The target is a MucB/RseB C-terminal domain-containing protein from the Klebsiella/Raoultella group.

Target sequence: AKANLPPQLSGPEGGDKANFNWAPTWLPQGVTEVSSSQRRLPTFDGPVESRLYSDGLFSFSININRATAASSDQLLRTGRRTVSTTVRDNAEITVVGELPPQTAKRISDSIKFKAVQ

Starting nanobody, numbered sequentially rather than by an antibody scheme: QVQLVESGGGPVEAGGSLRLSCAASGRTYSIRVMAWFRQAPGKEREFLSVLLLLLDITSIADSVKGRFTMSRDPAKITVYLQMNGLKPEDTAVYYCAAGSGLPNIENVGPGDYDDWGQGTQVTVSS

All structures and effects described here come from computation, and none has been measured experimentally.

In round 1, the binder mutation Leu53Tyr leaves predicted binding essentially unchanged. Both side chains rest against target Thr43 from CDR2, and the larger ring finds no additional partner. The starting design remains the template, the best design so far, on which each new variant is built.

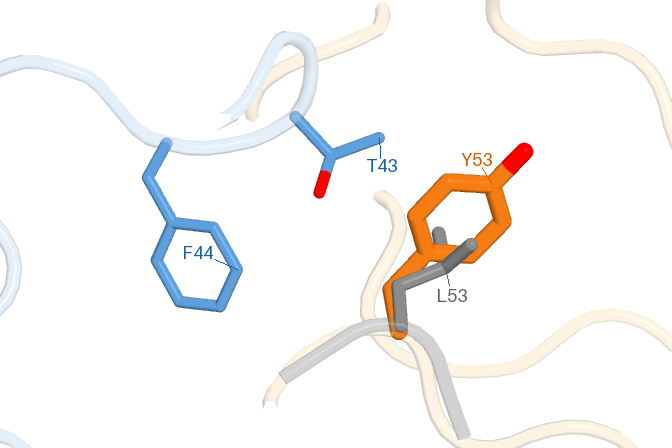
Leu53Tyr beside target Thr43 and Phe44, with the old side chain gray, the new one orange and target residues blue. Dashes in these pictures mark polar contacts in a single prediction; the text follows the consensus of the predictions, so the two can differ.

Round 2, Thr28Ser + Tyr29Thr + Ile57Asn, is predicted to weaken binding and is discarded. In CDR1, Tyr29 lies against target Thr43 and Phe44, which the shorter threonine only grazes. Position 57 trades target Val96 for Arg81, while position 28 stays peripheral. Losing the aromatic ring is a plausible cause, though it is not isolated.

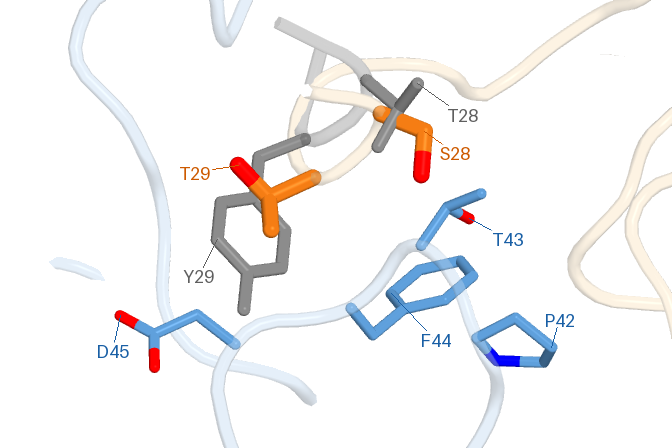
Tyr29Thr and Thr28Ser near target Pro42, Thr43, Phe44 and Asp45.

With Ser30Met + Arg32Tyr + Leu102Met in round 3, predicted binding weakens sharply, and no reliable complex emerges. The template's Arg32 hydrogen-bonds to the backbone of target Thr43, lies against Phe44 and forms a salt bridge with Glu92. Tyrosine cannot supply that charge, which may explain the loss, although the other mutations could contribute.

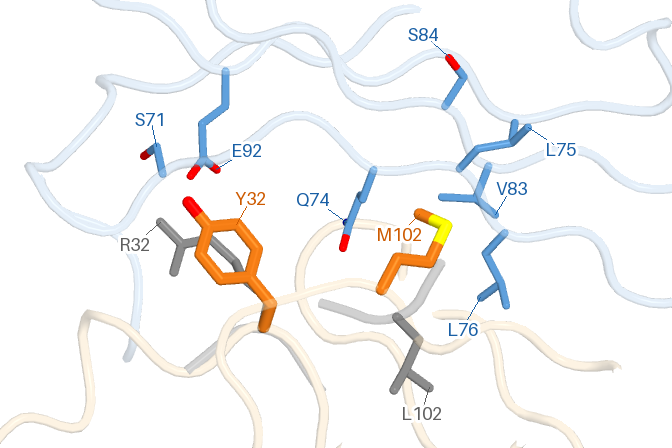
Arg32Tyr and Leu102Met, overlaid on the template's pose, with target Gln74, Leu76, Val83 and Glu92.

Round 4 introduces Gly101Arg + Glu106Asp + Tyr113Phe in CDR3 and is predicted to strengthen binding. Gly101 only brushes target Gln74, whereas arginine reaches a hydrogen bond with target Ser72. Binder Leu102 also settles against Gln74, though binder Leu52 leaves target Leu76 and Val83. Asp106 and Phe113 make little or no contact, so arginine is the likeliest contributor, but all three pass together into the new template.

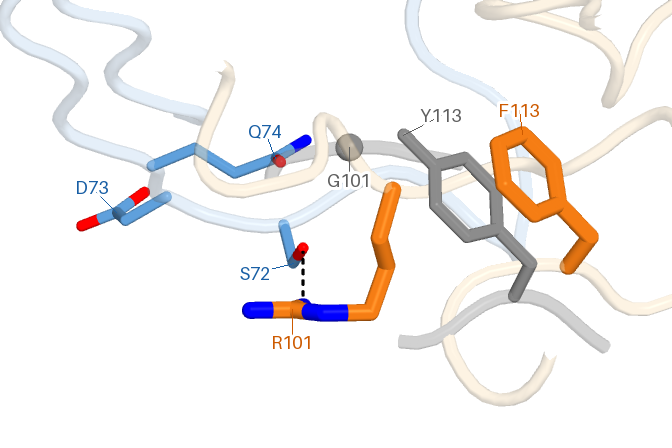
Gly101Arg and Tyr113Phe with target Ser72, Asp73 and Gln74.

Ile57Thr + Arg101Tyr, in round 5, makes no appreciable difference to predicted binding. Tyrosine gives up the hydrogen bond to target Ser72 and leans on Gln74, whose backbone gains a bond from binder Ser100. Thr57 largely withdraws from target Arg81, which Ile57 contacts in this template. Neither mutation is kept.

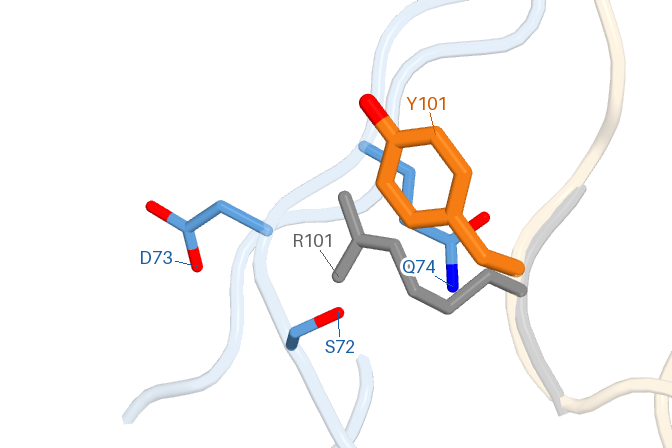
Arg101Tyr beside target Ser72, Asp73 and Gln74.

In round 6, Ile57Thr alone is predicted to strengthen binding and joins the template. The smaller, more polar side chain scarcely meets target Arg81, so local contacts do not explain the gain. Elsewhere, binder Arg101 adds a hydrogen bond to the backbone of target Asp73 and contact with Gln74, while binder Leu102 and Ile105 lose some packing. The comparison with round 5 suggests that Tyr101 offsets this benefit.

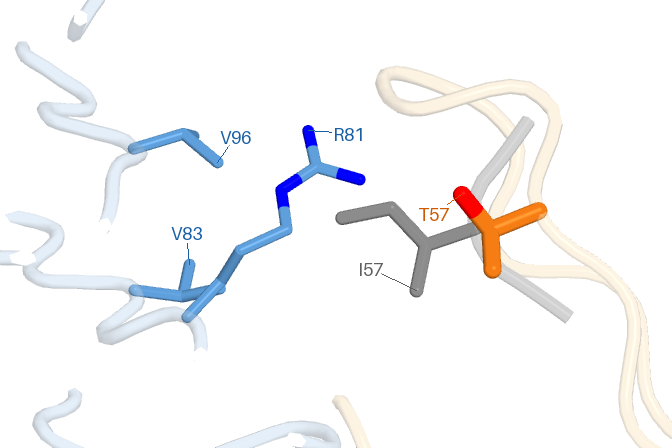
Ile57Thr near target Arg81, Val83 and Val96.

Round 7, Tyr29Pro + Arg32Glu + Ser100Asn, is predicted to weaken binding severely and is dropped, with no dependable pose to inspect. Proline removes the ring that covers target Thr43, Phe44 and Asp45, and glutamate would bring a negative charge toward target Glu92. Either could be damaging, whereas Ser100 has little contact to lose.

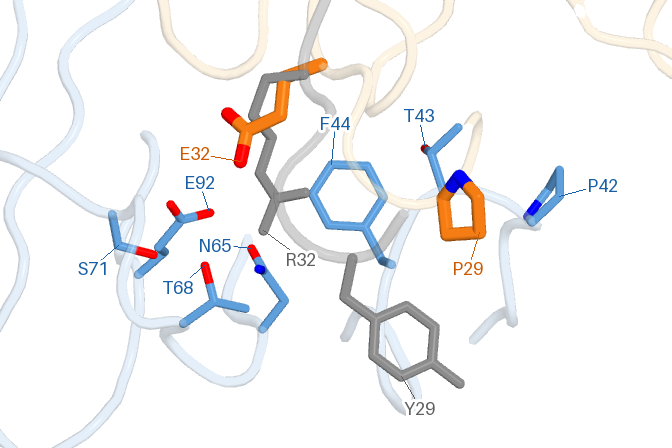
Arg32Glu and Tyr29Pro with target Thr43, Phe44 and Glu92.

A large predicted weakening follows Tyr29Lys + Arg32Asn + Pro103Leu in round 8, and the template stands. The variant cannot be placed with confidence. Asparagine is neutral and probably too short to bridge target Thr43 and Glu92 as Arg32 does, and lysine lacks the flat face of Tyr29. Pro103 lies only at the fringe, near target Leu76.

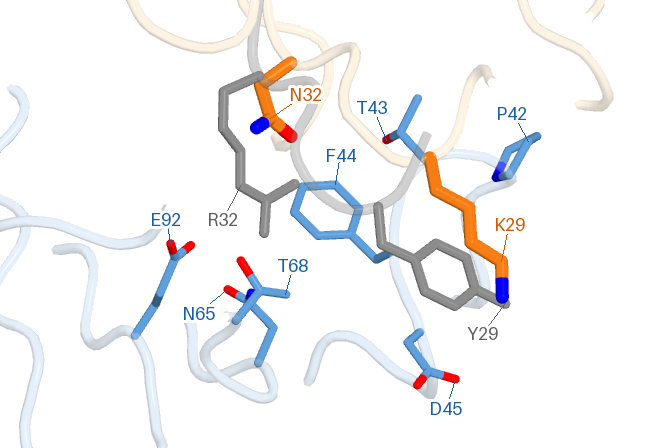
Arg32Asn and Tyr29Lys with target Thr43, Phe44, Asp45 and Glu92.

For Arg32Pro + Leu54Asn + Leu55Phe in round 9, the prediction is much weaker binding, without a trustworthy pose, and the variant is rejected. Besides removing Arg32, it puts a polar amide where Leu54 nestles among target Phe44, Val48 and Thr94, and enlarges the residue resting on target Val96. These effects cannot be separated.

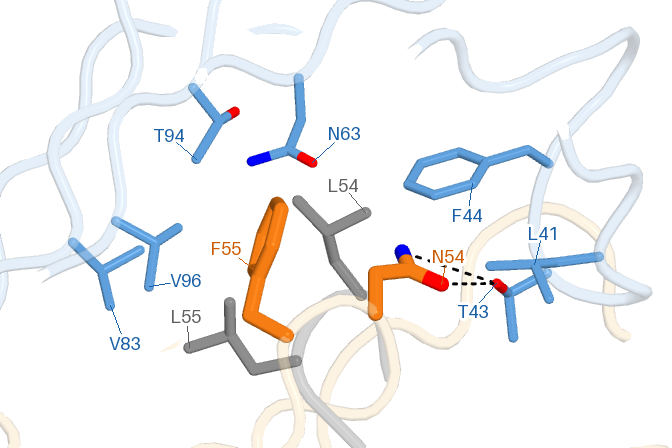
Leu54Asn and Leu55Phe with target Phe44, Asn63, Thr94 and Val96.

Round 10 combines Leu53Tyr + Asp56Glu, which is predicted to strengthen binding and becomes the template. Asp56 has no stable partner, but glutamate, one methylene longer, forms a salt bridge with target Arg39 and lies against Leu41. Tyr53 keeps the contact with target Thr43. Since Leu53Tyr alone was neutral on the starting design, the added reach of Glu56 probably accounts for the gain.

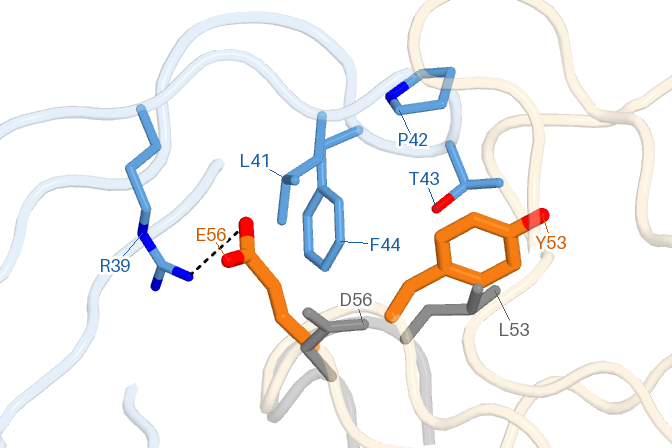
Leu53Tyr and Asp56Glu with target Arg39, Leu41 and Thr43.

Predicted binding holds level with Tyr29Phe + Arg101Ile in round 11, and the pair is not adopted. Phenylalanine preserves the contacts with target Thr43, Phe44 and Asp45, suggesting that the ring matters more than the hydroxyl. Isoleucine loses the hydrogen bonds to target Ser72 and Asp73 but still touches Gln74. A new backbone bond between binder Ser100 and Gln74 may compensate.

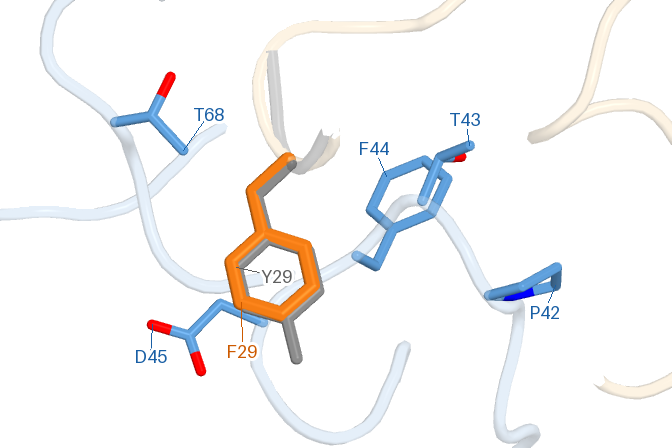
Tyr29Phe against target Thr43, Phe44 and Asp45.

In round 12, Tyr53Gly by itself is predicted to weaken binding drastically, leaving no credible pose, so Tyr53 stays. Leucine and tyrosine both cover target Thr43, whereas glycine has no side chain and may also loosen CDR2. The position appears to need bulk rather than aromaticity.

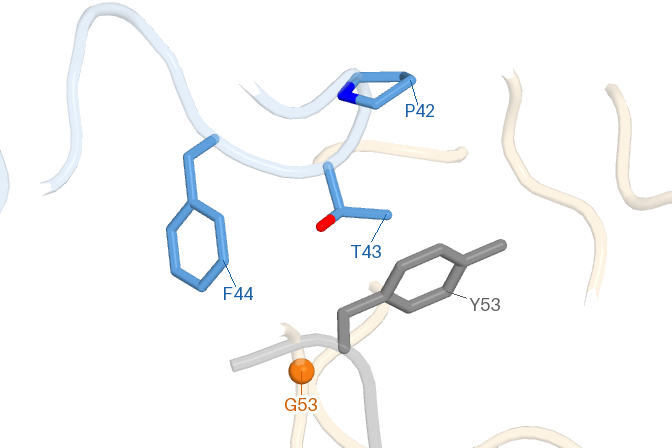
Tyr53Gly beside target Pro42, Thr43 and Phe44.

Arg27Tyr + Leu55Val, in round 13, is predicted to weaken binding greatly and is set aside. Val55 still meets target Val96, but the nanobody shifts. Tyr27 lies against target Thr43, far from the faint contact of Arg27 with target Ala69, and binder Tyr29 loses its hold on Thr43, Phe44 and Asp45. The new ring may displace the old, although the shorter valine could also drive the movement.

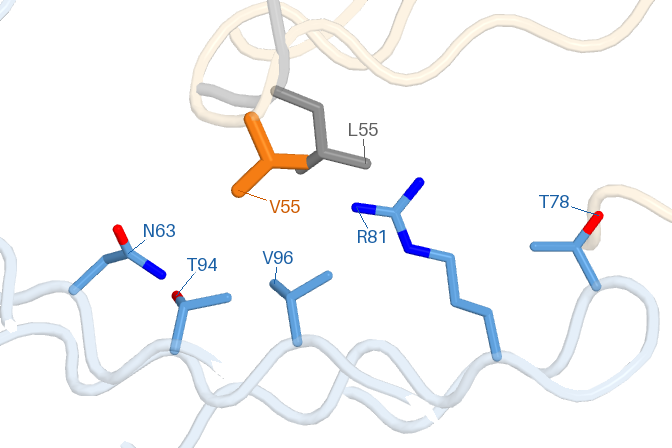
Leu55Val near target Asn63, Thr94 and Val96.

Round 14, Tyr53Gly + Arg101Glu + Leu102Met, gives far weaker predicted binding and no reliable complex, so the template is unchanged. Glutamate would sit near acidic target Asp73, and methionine replaces a leucine touching target Val83. Because Tyr53Gly alone has a comparable effect, little can be inferred about either.

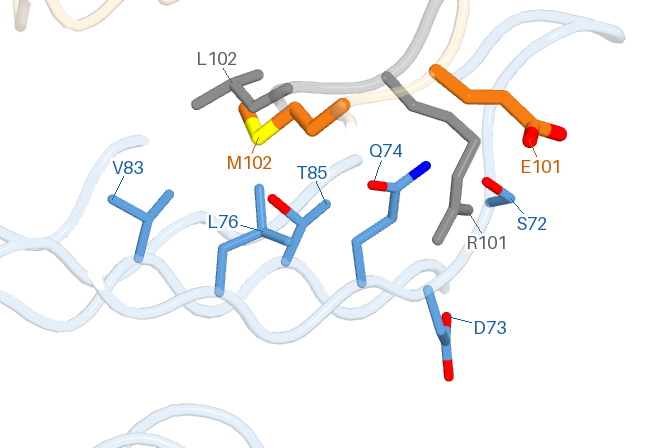
Leu102Met and Arg101Glu with target Ser72, Asp73, Gln74 and Val83.

Pro103Leu, in round 15, is predicted to neither strengthen nor weaken binding noticeably, and is not retained. Both residues merely skim target Leu76. This tolerance suggests that the loss in round 8 arises from the CDR1 mutations.

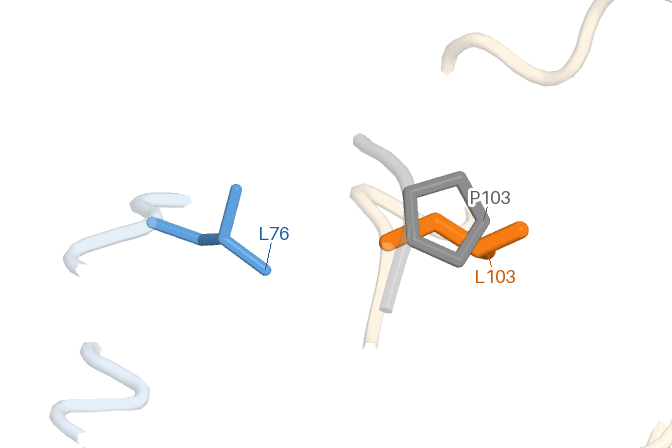
Pro103Leu beside target Leu76.

In round 16, Ser100Arg + Asn104Ser leaves predicted binding about where it was, and the template stays. Arginine makes fuller contact with target Ala70 than serine does but gains no salt bridge, and position 104 remains at the edge of target Arg77. Both sites seem permissive.

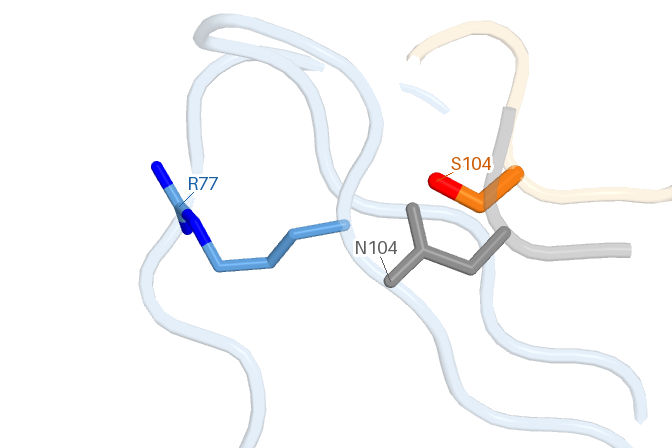
Asn104Ser beside target Arg77.

Leu54Gln + Arg101Asp, in round 17, is predicted to weaken binding substantially and is rejected. Glutamine keeps contact with target Phe44 and hydrogen-bonds to Thr94, but loses the packing on Asn63 and the backbone bond to Arg39. Binder Ile31 also loses its backbone bond to target Thr43. Asp101 retains target Ser72 and Gln74 but no longer bonds to Asp73, which shares its charge. Since position 101 tolerates uncharged replacements, the likely causes are a polar residue at 54, an acid at 101, or both.

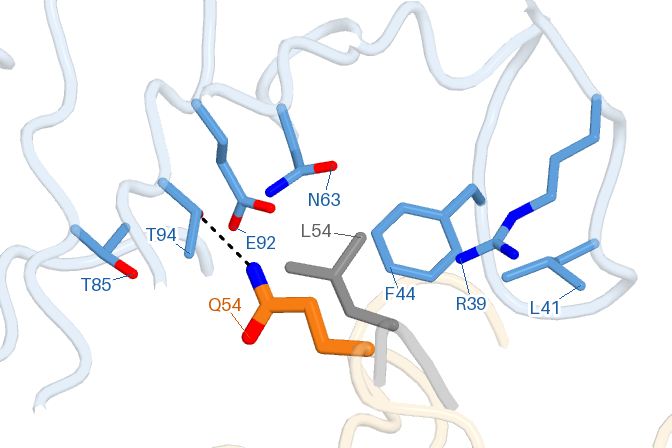
Leu54Gln among target Arg39, Phe44, Asn63 and Thr94.

The best design overall comes from round 10. It carries Leu53Tyr + Asp56Glu + Ile57Thr + Gly101Arg + Glu106Asp + Tyr113Phe and is predicted to bind much more strongly than the starting nanobody, with a confidently modelled interface.

Final sequence: QVQLVESGGGPVEAGGSLRLSCAASGRTYSIRVMAWFRQAPGKEREFLSVLLYLLETTSIADSVKGRFTMSRDPAKITVYLQMNGLKPEDTAVYYCAAGSRLPNIDNVGPGDFDDWGQGTQVTVSS

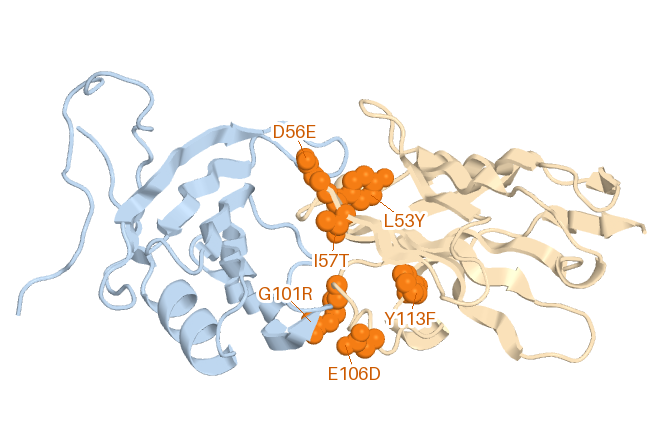
The final complex, with the target pale blue, the binder pale orange and side chains that differ from the start as orange spheres.

The predictions favor a binder that surrounds the target loop at Thr43 and Phe44, with an aromatic ring at binder position 29, a bulky residue at 53, leucine at 54 and an arginine at 32 that reaches target Glu92. Binder Ile31 and framework Ile77 support this patch, and Leu55 covers target Val96. Around it, the models prefer a glutamate at 56 that reaches target Arg39, threonine over isoleucine at 57, and arginine at 101 against target Ser72, Asp73 and Gln74, although isoleucine appears tolerable there. Binder positions 100, 103 and 104 offer latitude. The clearest change to avoid is glycine at 53. Replacing Arg32, removing the ring at 29, making 54 polar, placing an acid at 101 and pairing Tyr27 with Val55 also accompany weaker predicted binding, though only ever as combined mutations.